# Side-chain swaps in a nanobody against a HigA2-like protein

The target is the HigA2-like helix-turn-helix domain-containing protein from Poribacteria bacterium.

Target sequence: MKKEKKKIKKSSIDAFNDSADSNSDEAFIKTRFAVIIRDVMIERGLEGGKAAETLDINKSEADALLKGKFSDFSLGCLLSLLDRLDIYVEFVVHEIPPGEPPKGLRISTSF

Starting nanobody, numbered sequentially along the chain: EVQLVESGGGLVQAGDSLRLSCTASGRTSGNDLYAWFRQAPGKEREFVSVIVPSSGVTDYADSVRGRFSISADSAKNTVYLQMNSLKPEDTAVYYCAVGLVEGNTVYLGFRSIKHWGQGTQVTVSS

Predicted complex (target, then binder):
């Protein structure tokens, strides 16, 4: 069910999505991407209509990004904005050697 | 070494407001990521809000969005959580945490957070 319904077989995924790990890690990733996007917009003088055109978003959304208000943007949207700024993202997945502590997520910039 | 001290918790009524403070000592960068978490009795610690003080970038858990506001005062090395329209469900110990930046790398991830405050109790009675 259920909540019924299909919810029961989706409940382990729902529980994972509600966990501190899932909620905080996604927010932290989005926060770092947002900082990069905002910093690049400021460096390149992208604001108002120019930013909206470059990023293919409306002016209100461009203004929100410059103010650090990114919570309405999905992670996928932030990745698309990075792409429109000509910033490519590479994901590298490592296996942690046995006996070593968890390392968590890391984001490094080349610039 | 970074140390975090929370304050501002207390007992309040539903609908009231509280402001929590998290003062950092030993930190070296405004680009560090600060977060608030909370833990109710018998429940897992859950994410509440995050800020990067140097940029003002913030985010919130859905359960507190629109009611809580996170901010920073870099001159005082302090991060604040303004909690408005409090509900009994907000009752918890609130913890401050920091994710440090080293060079061009920021260390994210709940499992890798090493620097936590001692916590401050918030109790909201109906």
């Amino acid at each position: 069910m259920k909540k019924e319904k299909k919810k029961i077989k989706k409940s382990s995924i729902d529980a994972f999505n509600d966990s501190a790990d899932s909620n905080s890690d996604e927010a932290f990733i989005k926060t770092r991407f947002a900082v990069i996007i905002r910093d690049v917009m400021i460096e390149r003088g992208l604001e108002g209509g120019k930013a909206a055109e470059t990023l293919d978003i409306n002016k209100s959304e461009a203004d929100a990004l410059l103010k650090g208000k990114f919570s309405d943007f999905s992670l996928g949207c932030l990745l698309s904005l990075l792409d429109r700024l000509d910033i490519y993202v590479e994901f590298v997945v490592h296996e942690i050697p046995p006996g070593e502590p968890p390392k968590g997520l890391r984001i490094s910039t080349s610039f | 070494e970074v140390q975090l001290v929370e304050s501002g918790g207390g007992l309040v009524q539903a609908g009231d407001s509280l402001r929590l403070s998290c003062t950092a000592s030993g930190r070296t960068s405004g680009n560090d990521l600060y977060a608030w978490f909370r833990q109710a009795p018998g429940k897992e610690r859950e994410f509440v809000s995050v800020i990067v003080p140097s940029s003002g970038v913030t985010d919130y858990a859905d359960s507190v969005r629109g009611r809580f506001s996170i901010s920073a005062d870099s001159a005082k090395n302090t991060v604040y959580l303004q909690m408005n329209s409090l509900k009994p469900e907000d009752t918890a110990v609130y913890y401050c945490a920091v994710g440090l930046v080293e060079g061009n790398t920021v260390y994210l991830g709940f499992r890798s957070i090493k620097h936590w405050g001692q916590g401050t109790q918030v109790t909201v009675s109906s």

All structures and binding effects here, however plausible, are computed and have not been measured.

## Mutant 1

With Asn104→Asp and Ser112→Asn in the binder's CDR3, the modelled interface is essentially unchanged. Asp104 keeps the backbone pairing with target Thr109 but loses the asparagine's additional hydrogen bond. Asn112 reaches target Gly104 and bonds to the Leu105 backbone, possibly offsetting that loss. The starting design remains the current lead.

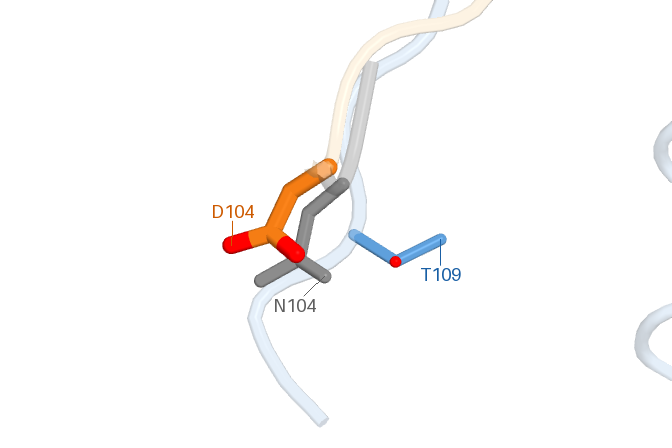
Asn104→Asp beside target Thr109, with the old side chain gray, the new one orange and the target blue. Each close-up shows one of several predicted models, with close polar atoms joined by dashes; the discussion ignores those that don't recur across predictions.

## Mutant 2

The CDR3 swaps Leu108→Val and Arg111→Lys leave the modelled interface about level. The shorter valine gives up target Ile29 but retains Phe28, Ile107 and the backbone bond to Leu105, which may explain the tolerance. Lys111 meets target Asp21, whereas the arginine lay against Pro102.

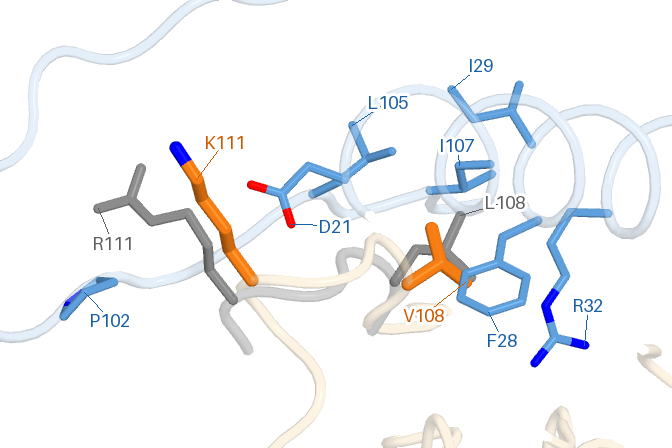
Leu108→Val and Arg111→Lys with target Asp21, Phe28, Ile29, Pro102, Leu105 and Ile107.

## Mutant 3

Asp59→Asn in CDR2 comes with Gly109→Arg in CDR3, and the modelled interface deteriorates. Arg109 gains a salt bridge to target Asp25, but Asn59 loses target Ser71, and binder Thr58 loses its backbone bond to target Gly68. Loosening around CDR2 may outweigh the new charge pair, though either swap could be responsible.

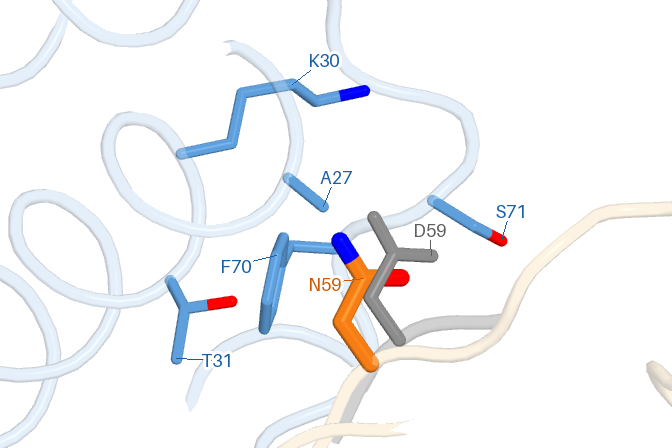
Asp59→Asn with target Lys30, Thr31, Phe70 and Ser71.

## Mutant 4

After Tyr107→Asp and Phe110→Arg in CDR3, the modelled interface holds steady. Both rings give way to salt bridges, Asp107 with target Arg106 and Arg110 with target Asp25, while binder Leu108 slips off target Phe28. Charged groups must shed water to pair, so these bridges may only repay the lost packing.

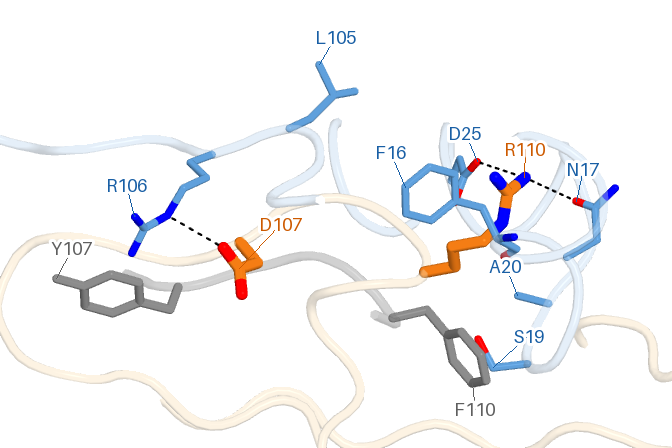
Phe110→Arg and Tyr107→Asp with target Phe16, Ala20, Asp25 and Arg106.

## Mutant 5

Leu33→Val in CDR1, Gly56→Pro in CDR2 and Asn104→Leu in CDR3 together make the modelled interface deteriorate. In the current lead, Leu33 touches target Phe28, Gly56 skirts target Lys67 and Gly68, and Asn104 bonds to target Thr109. Proline restricts the backbone and leucine's side chain cannot hydrogen-bond, but the mutant cannot be placed reliably, so the cause stays open.

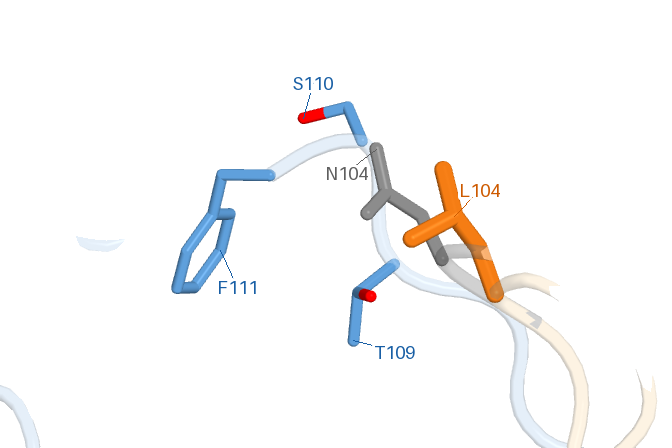
Asn104→Leu with target Thr109, Ser110 and Phe111.

## Mutant 6

When CDR3 takes Tyr107→Thr and Gly109→Ala, the modelled interface deteriorates sharply. Tyr107 originally rests against target Arg106, and Gly109 grazes target Asp25, Phe28 and Leu105. No dependable arrangement emerges for the mutant. Both replacements of Gly109 accompany a decline, suggesting that the loop needs glycine's small size or flexibility, although neither is tested alone.

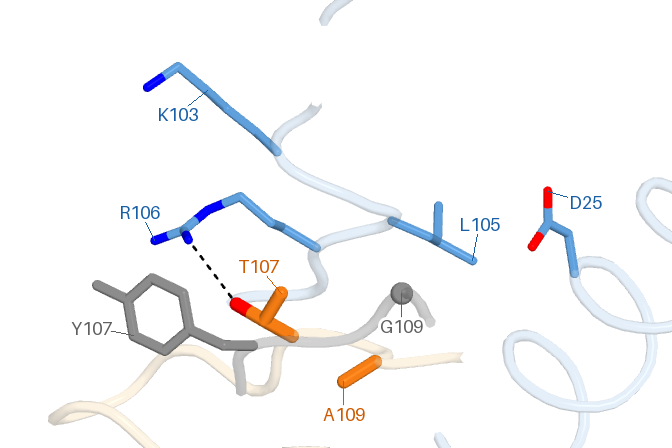
Tyr107→Thr and Gly109→Ala with target Asp25, Lys103, Leu105 and Arg106.

## Mutant 7

This mutant combines Val57→Ile in CDR2 with Asn104→Arg and Ile113→Val in CDR3, and its modelled interface deteriorates. Before the swaps, Val57 covers target Thr31, Val35 and Phe70, Asn104 bonds to target Thr109, and Ile113 meets target Phe28. The new geometry is too uncertain to explain the decline.

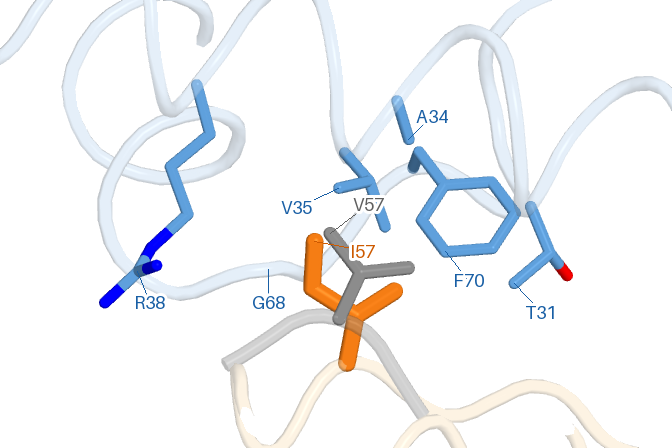
Val57→Ile with target Thr31, Ala34, Val35 and Phe70.

## Mutant 8

Ser55→Tyr and Val57→Ile in CDR2, with Val106→Met in CDR3, make little difference to the modelled interface. Tyr55 extends over target Val35 and Arg38 and hydrogen-bonds to Asp39, while Met106 keeps the valine's contacts. However, the bonds from binder Thr58 and Arg65 to target Gly68 and Ser71 disappear, perhaps cancelling the gain.

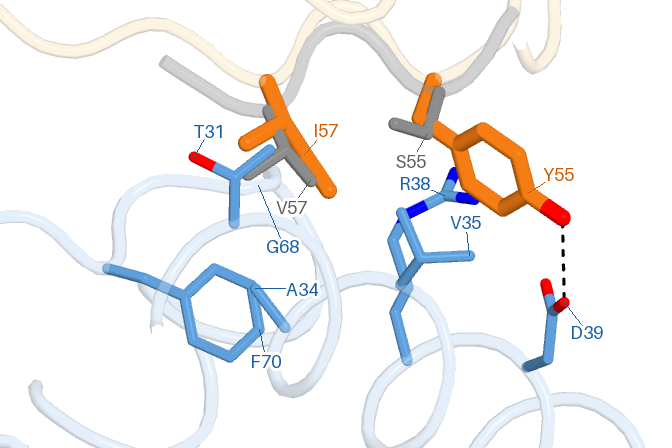
Val57→Ile and Ser55→Tyr with target Val35, Arg38, Asp39, Gly68 and Phe70.

## Mutant 9

With Ser55→Arg in CDR2 and Val106→Thr in CDR3, the modelled interface improves. Where serine hardly reached the target, Arg55 lies along Val35 and Arg38 and forms a salt bridge with Asp39, despite the like charge of Arg38. Thr106, similar in shape to valine, keeps the backbone pairing with target Ile107 and adds a hydrogen bond to target Arg32. Either polar gain could contribute, and both swaps pass into the current lead.

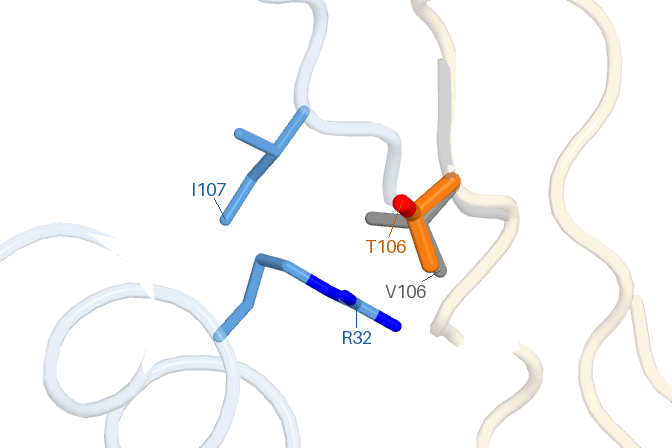
Val106→Thr with target Arg32 and Ile107.

## Mutant 10

Leu33→Phe in CDR1 and Leu108→Phe in CDR3 cause the modelled interface to deteriorate relative to the new lead. Both rings touch target Phe28, as the leucines did, and Phe108 adds target Arg106. Binder Arg55 packs less closely against target Asp39, but the contacts offer no clear explanation.

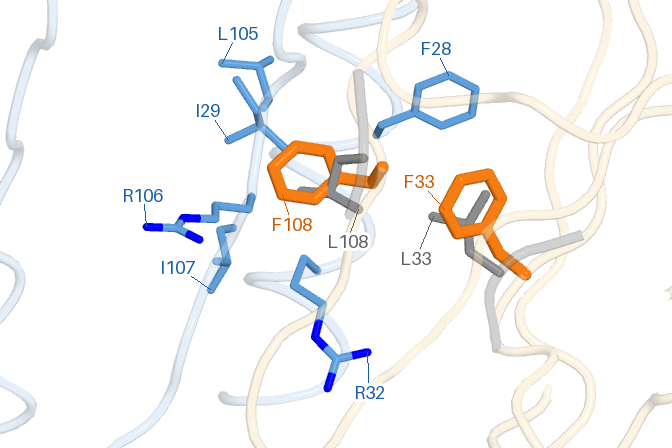
Leu108→Phe and Leu33→Phe with target Phe28, Ile29, Arg32 and Arg106.

## Mutant 11

Leu33→Phe and Leu108→Phe return alongside Thr105→Ser in CDR3, and again the modelled interface deteriorates. Ser105 preserves the threonine's contact with target Arg106 and hydrogen bond to Ser108, yet does not rescue the paired phenylalanines. Binder Thr106 loses its bond to target Arg32, which may contribute.

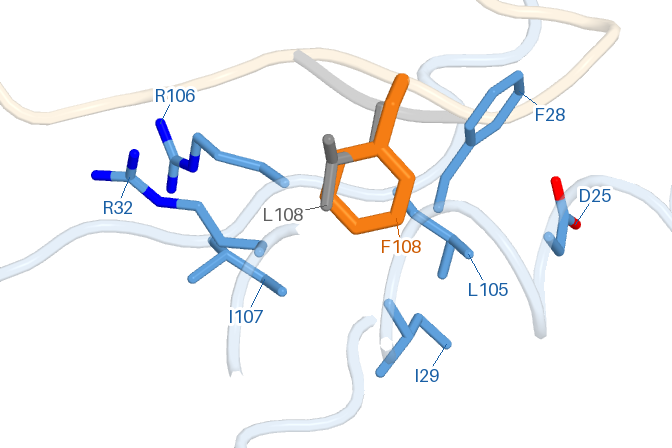
Leu108→Phe with target Phe28, Ile29, Arg32 and Ile107.

## Mutant 12

Under Val52→Arg in CDR2 and Tyr107→Phe in CDR3, the modelled interface deteriorates severely. In the current lead, Val52 sits against target Val35 and Tyr107 against target Arg106. A long, charged side chain plausibly suits the small nonpolar contact poorly, but the mutant yields no trustworthy placement to confirm this.

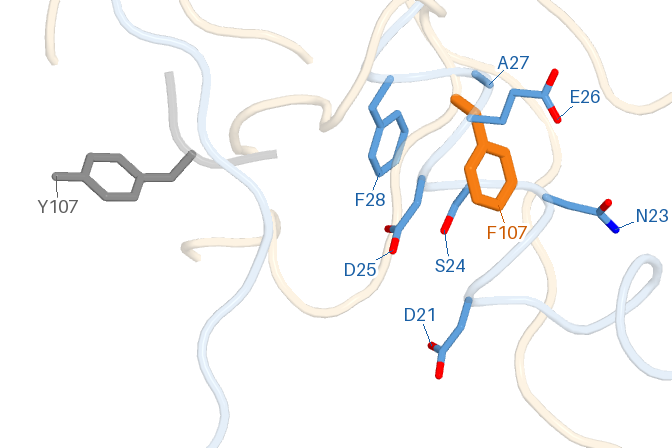
Tyr107→Phe, with the mutant overlaid on the earlier design's pose and target Asp21, Ser24, Asp25 and Phe28 drawn.

## Mutant 13

Asn104→Leu and Arg111→Phe, both in CDR3, bring a large deterioration of the modelled interface. They replace polar side chains that met target Thr109 and Pro102, respectively, and the new contacts cannot be assigned with confidence. Every mutant with leucine or arginine at 104 declines, whereas aspartate is tolerated, hinting at a preference for a short polar residue.

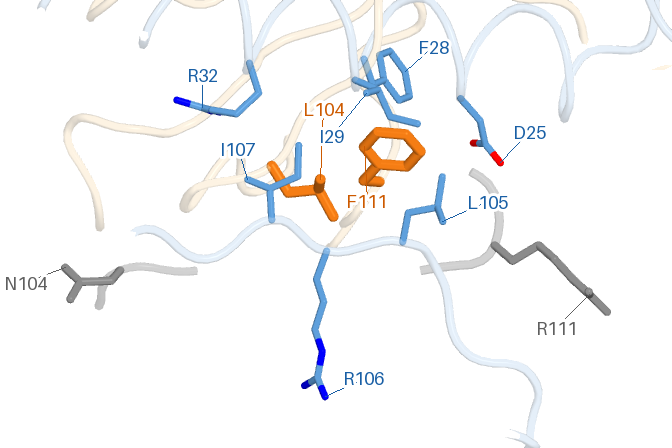
Asn104→Leu and Arg111→Phe, overlaid on the earlier design's pose, with target Asp25, Phe28, Arg32 and Arg106.

## Mutant 14

The conservative pair Leu33→Val in CDR1 and Tyr107→Phe in CDR3 makes the modelled interface deteriorate. Each keeps its target partner, Phe28 and Arg106 respectively. Elsewhere, binder Phe47 loses target Phe28 and binder Arg111 loses target Pro102, so the cost may be indirect. Because Phe107 permits a defined complex here, Arg52 is the likelier source of disruption in mutant 12.

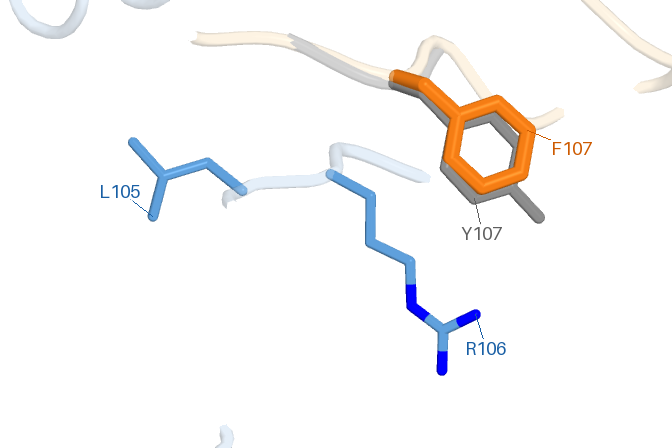
Tyr107→Phe with target Leu105 and Arg106.

## Mutant 15

Leu33→Phe in CDR1 is now paired with Asp59→Met in CDR2, and the modelled interface improves. Phe33 stays against target Phe28. Where the current lead's aspartate touched only target Phe70, the longer, nonpolar Met59 also reaches Lys30 and Ser71. Nearby, the backbone of binder Tyr60 bonds to target Ser71, and binder Arg65 trades its hydrogen bond to Ser71 for a salt bridge with target Asp72. The gains cluster around the methionine, although its effect is not isolated. Both swaps join the current lead.

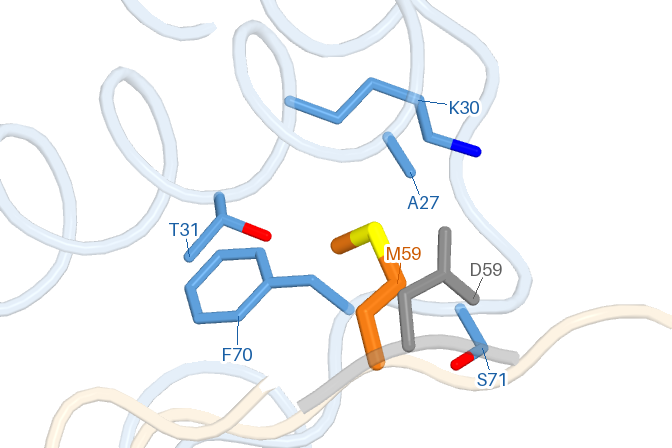
Asp59→Met with target Lys30, Thr31, Phe70 and Ser71.

## Mutant 16

Following Thr28→Ile in CDR1 and Leu108→Phe in CDR3, the modelled interface deteriorates. Binder position 28 makes no lasting contact in either form, while Phe108 keeps the leucine's partners and adds target Arg106. These contacts do not account for the decline.

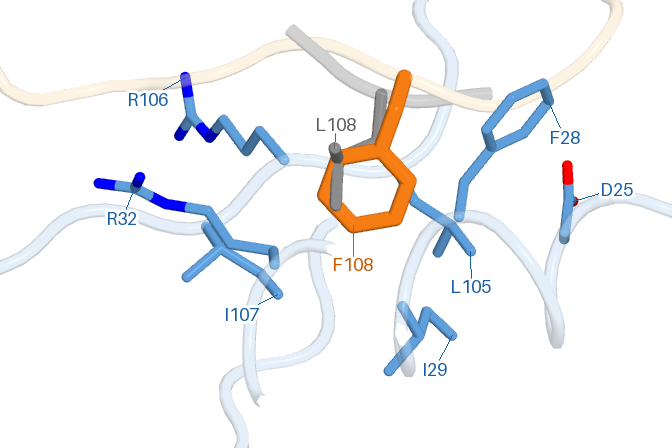
Leu108→Phe with target Phe28, Leu105, Arg106 and Ile107.

## Mutant 17

With Asp32→Val in CDR1 and Phe110→Lys in CDR3, the modelled interface deteriorates. Val32 loses the aspartate's glancing contact with target Arg32. Lys110 shifts toward target Phe16, Asn17 and Ser19, abandoning Asp21 and the backbone bond to Asp25. Binder Ala35 and Val50 also come away from target Phe28, suggesting that new peripheral hydrogen bonds do not repay lost central packing.

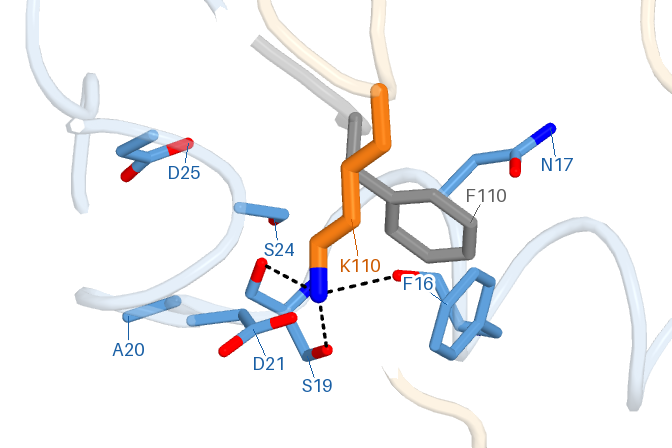
Phe110→Lys with target Phe16, Asn17, Ser19, Asp21 and Asp25.

## Mutant 18

Asn31→Ser in CDR1 accompanies Gly99→Asn and Leu108→Phe in CDR3, and the modelled interface improves. Position 31 remains without a stable contact, but Asn99 touches target Phe28, which glycine did not. Phe108 keeps its backbone bond to target Leu105 while its packing shifts from Ile29 and Leu105 to Arg32. Binder Phe33 gains target Thr31 and Arg32.

Fuller packing around this helix may outweigh the hydrogen bonds lost by binder Asn104 and Thr106. Since Phe108 also occurs in mutants that decline, the credit belongs to the combination, and all three swaps are kept.

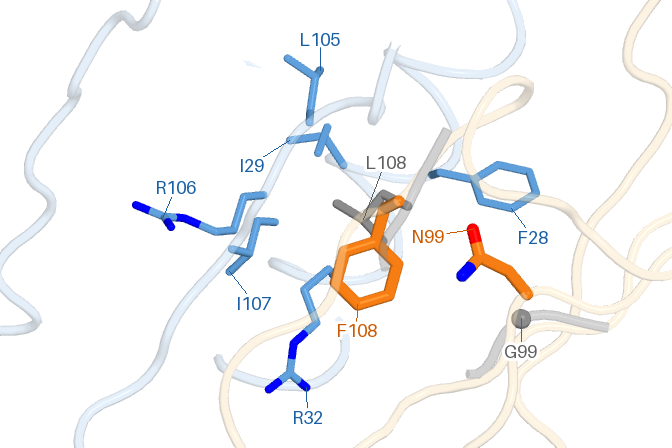
Leu108→Phe and Gly99→Asn with target Phe28, Ile29, Arg32, Leu105 and Ile107.

## The final design and what the target favors

Mutant 18 is the best design overall, carrying Asn31→Ser, Leu33→Phe, Ser55→Arg, Asp59→Met, Gly99→Asn, Val106→Thr and Leu108→Phe. Its modelled interface improves greatly on that of the starting design and is predicted with moderate confidence.

Final sequence: EVQLVESGGGLVQAGDSLRLSCTASGRTSGSDFYAWFRQAPGKEREFVSVIVPSRGVTMYADSVRGRFSISADSAKNTVYLQMNSLKPEDTAVYYCAVNLVEGNTTYFGFRSIKHWGQGTQVTVSS

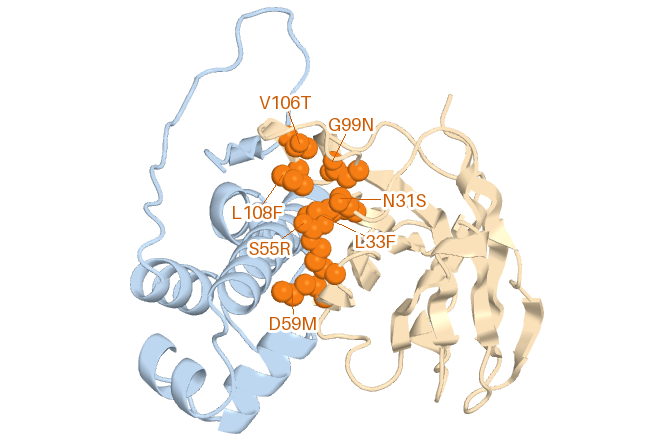
The final complex, with the target pale blue, the binder pale orange and side chains that differ from the start as orange spheres.

The predictions favor a largely nonpolar enclosure for target Phe28, built from binder Phe33, Ala35, Phe37, Phe47, Phe108 and Ile113, with Asn99 alongside. They also favor a CDR3 whose backbone at 104, 106 and 108 pairs with target Thr109, Ile107 and Leu105. Short polar side chains suit binder positions 104 to 106.

Around CDR2, the favored binder has compact valines at 52 and 57 against target Val35, an arginine at 55 reaching target Asp39, and a methionine at 59 against target Phe70. Binder Thr58, Tyr60 and Arg65 hold the target loop from Gly68 to Asp72 through polar contacts.

The predictions disfavor mutants that put arginine at binder position 52, leucine or arginine at 104, or alanine or arginine at 109, though each comes with other swaps. Phenylalanine at 33 or 108 appears to depend on its surroundings. Added salt bridges and hydrogen bonds look most useful when the packing around target Phe28 and the backbone pairings stay intact.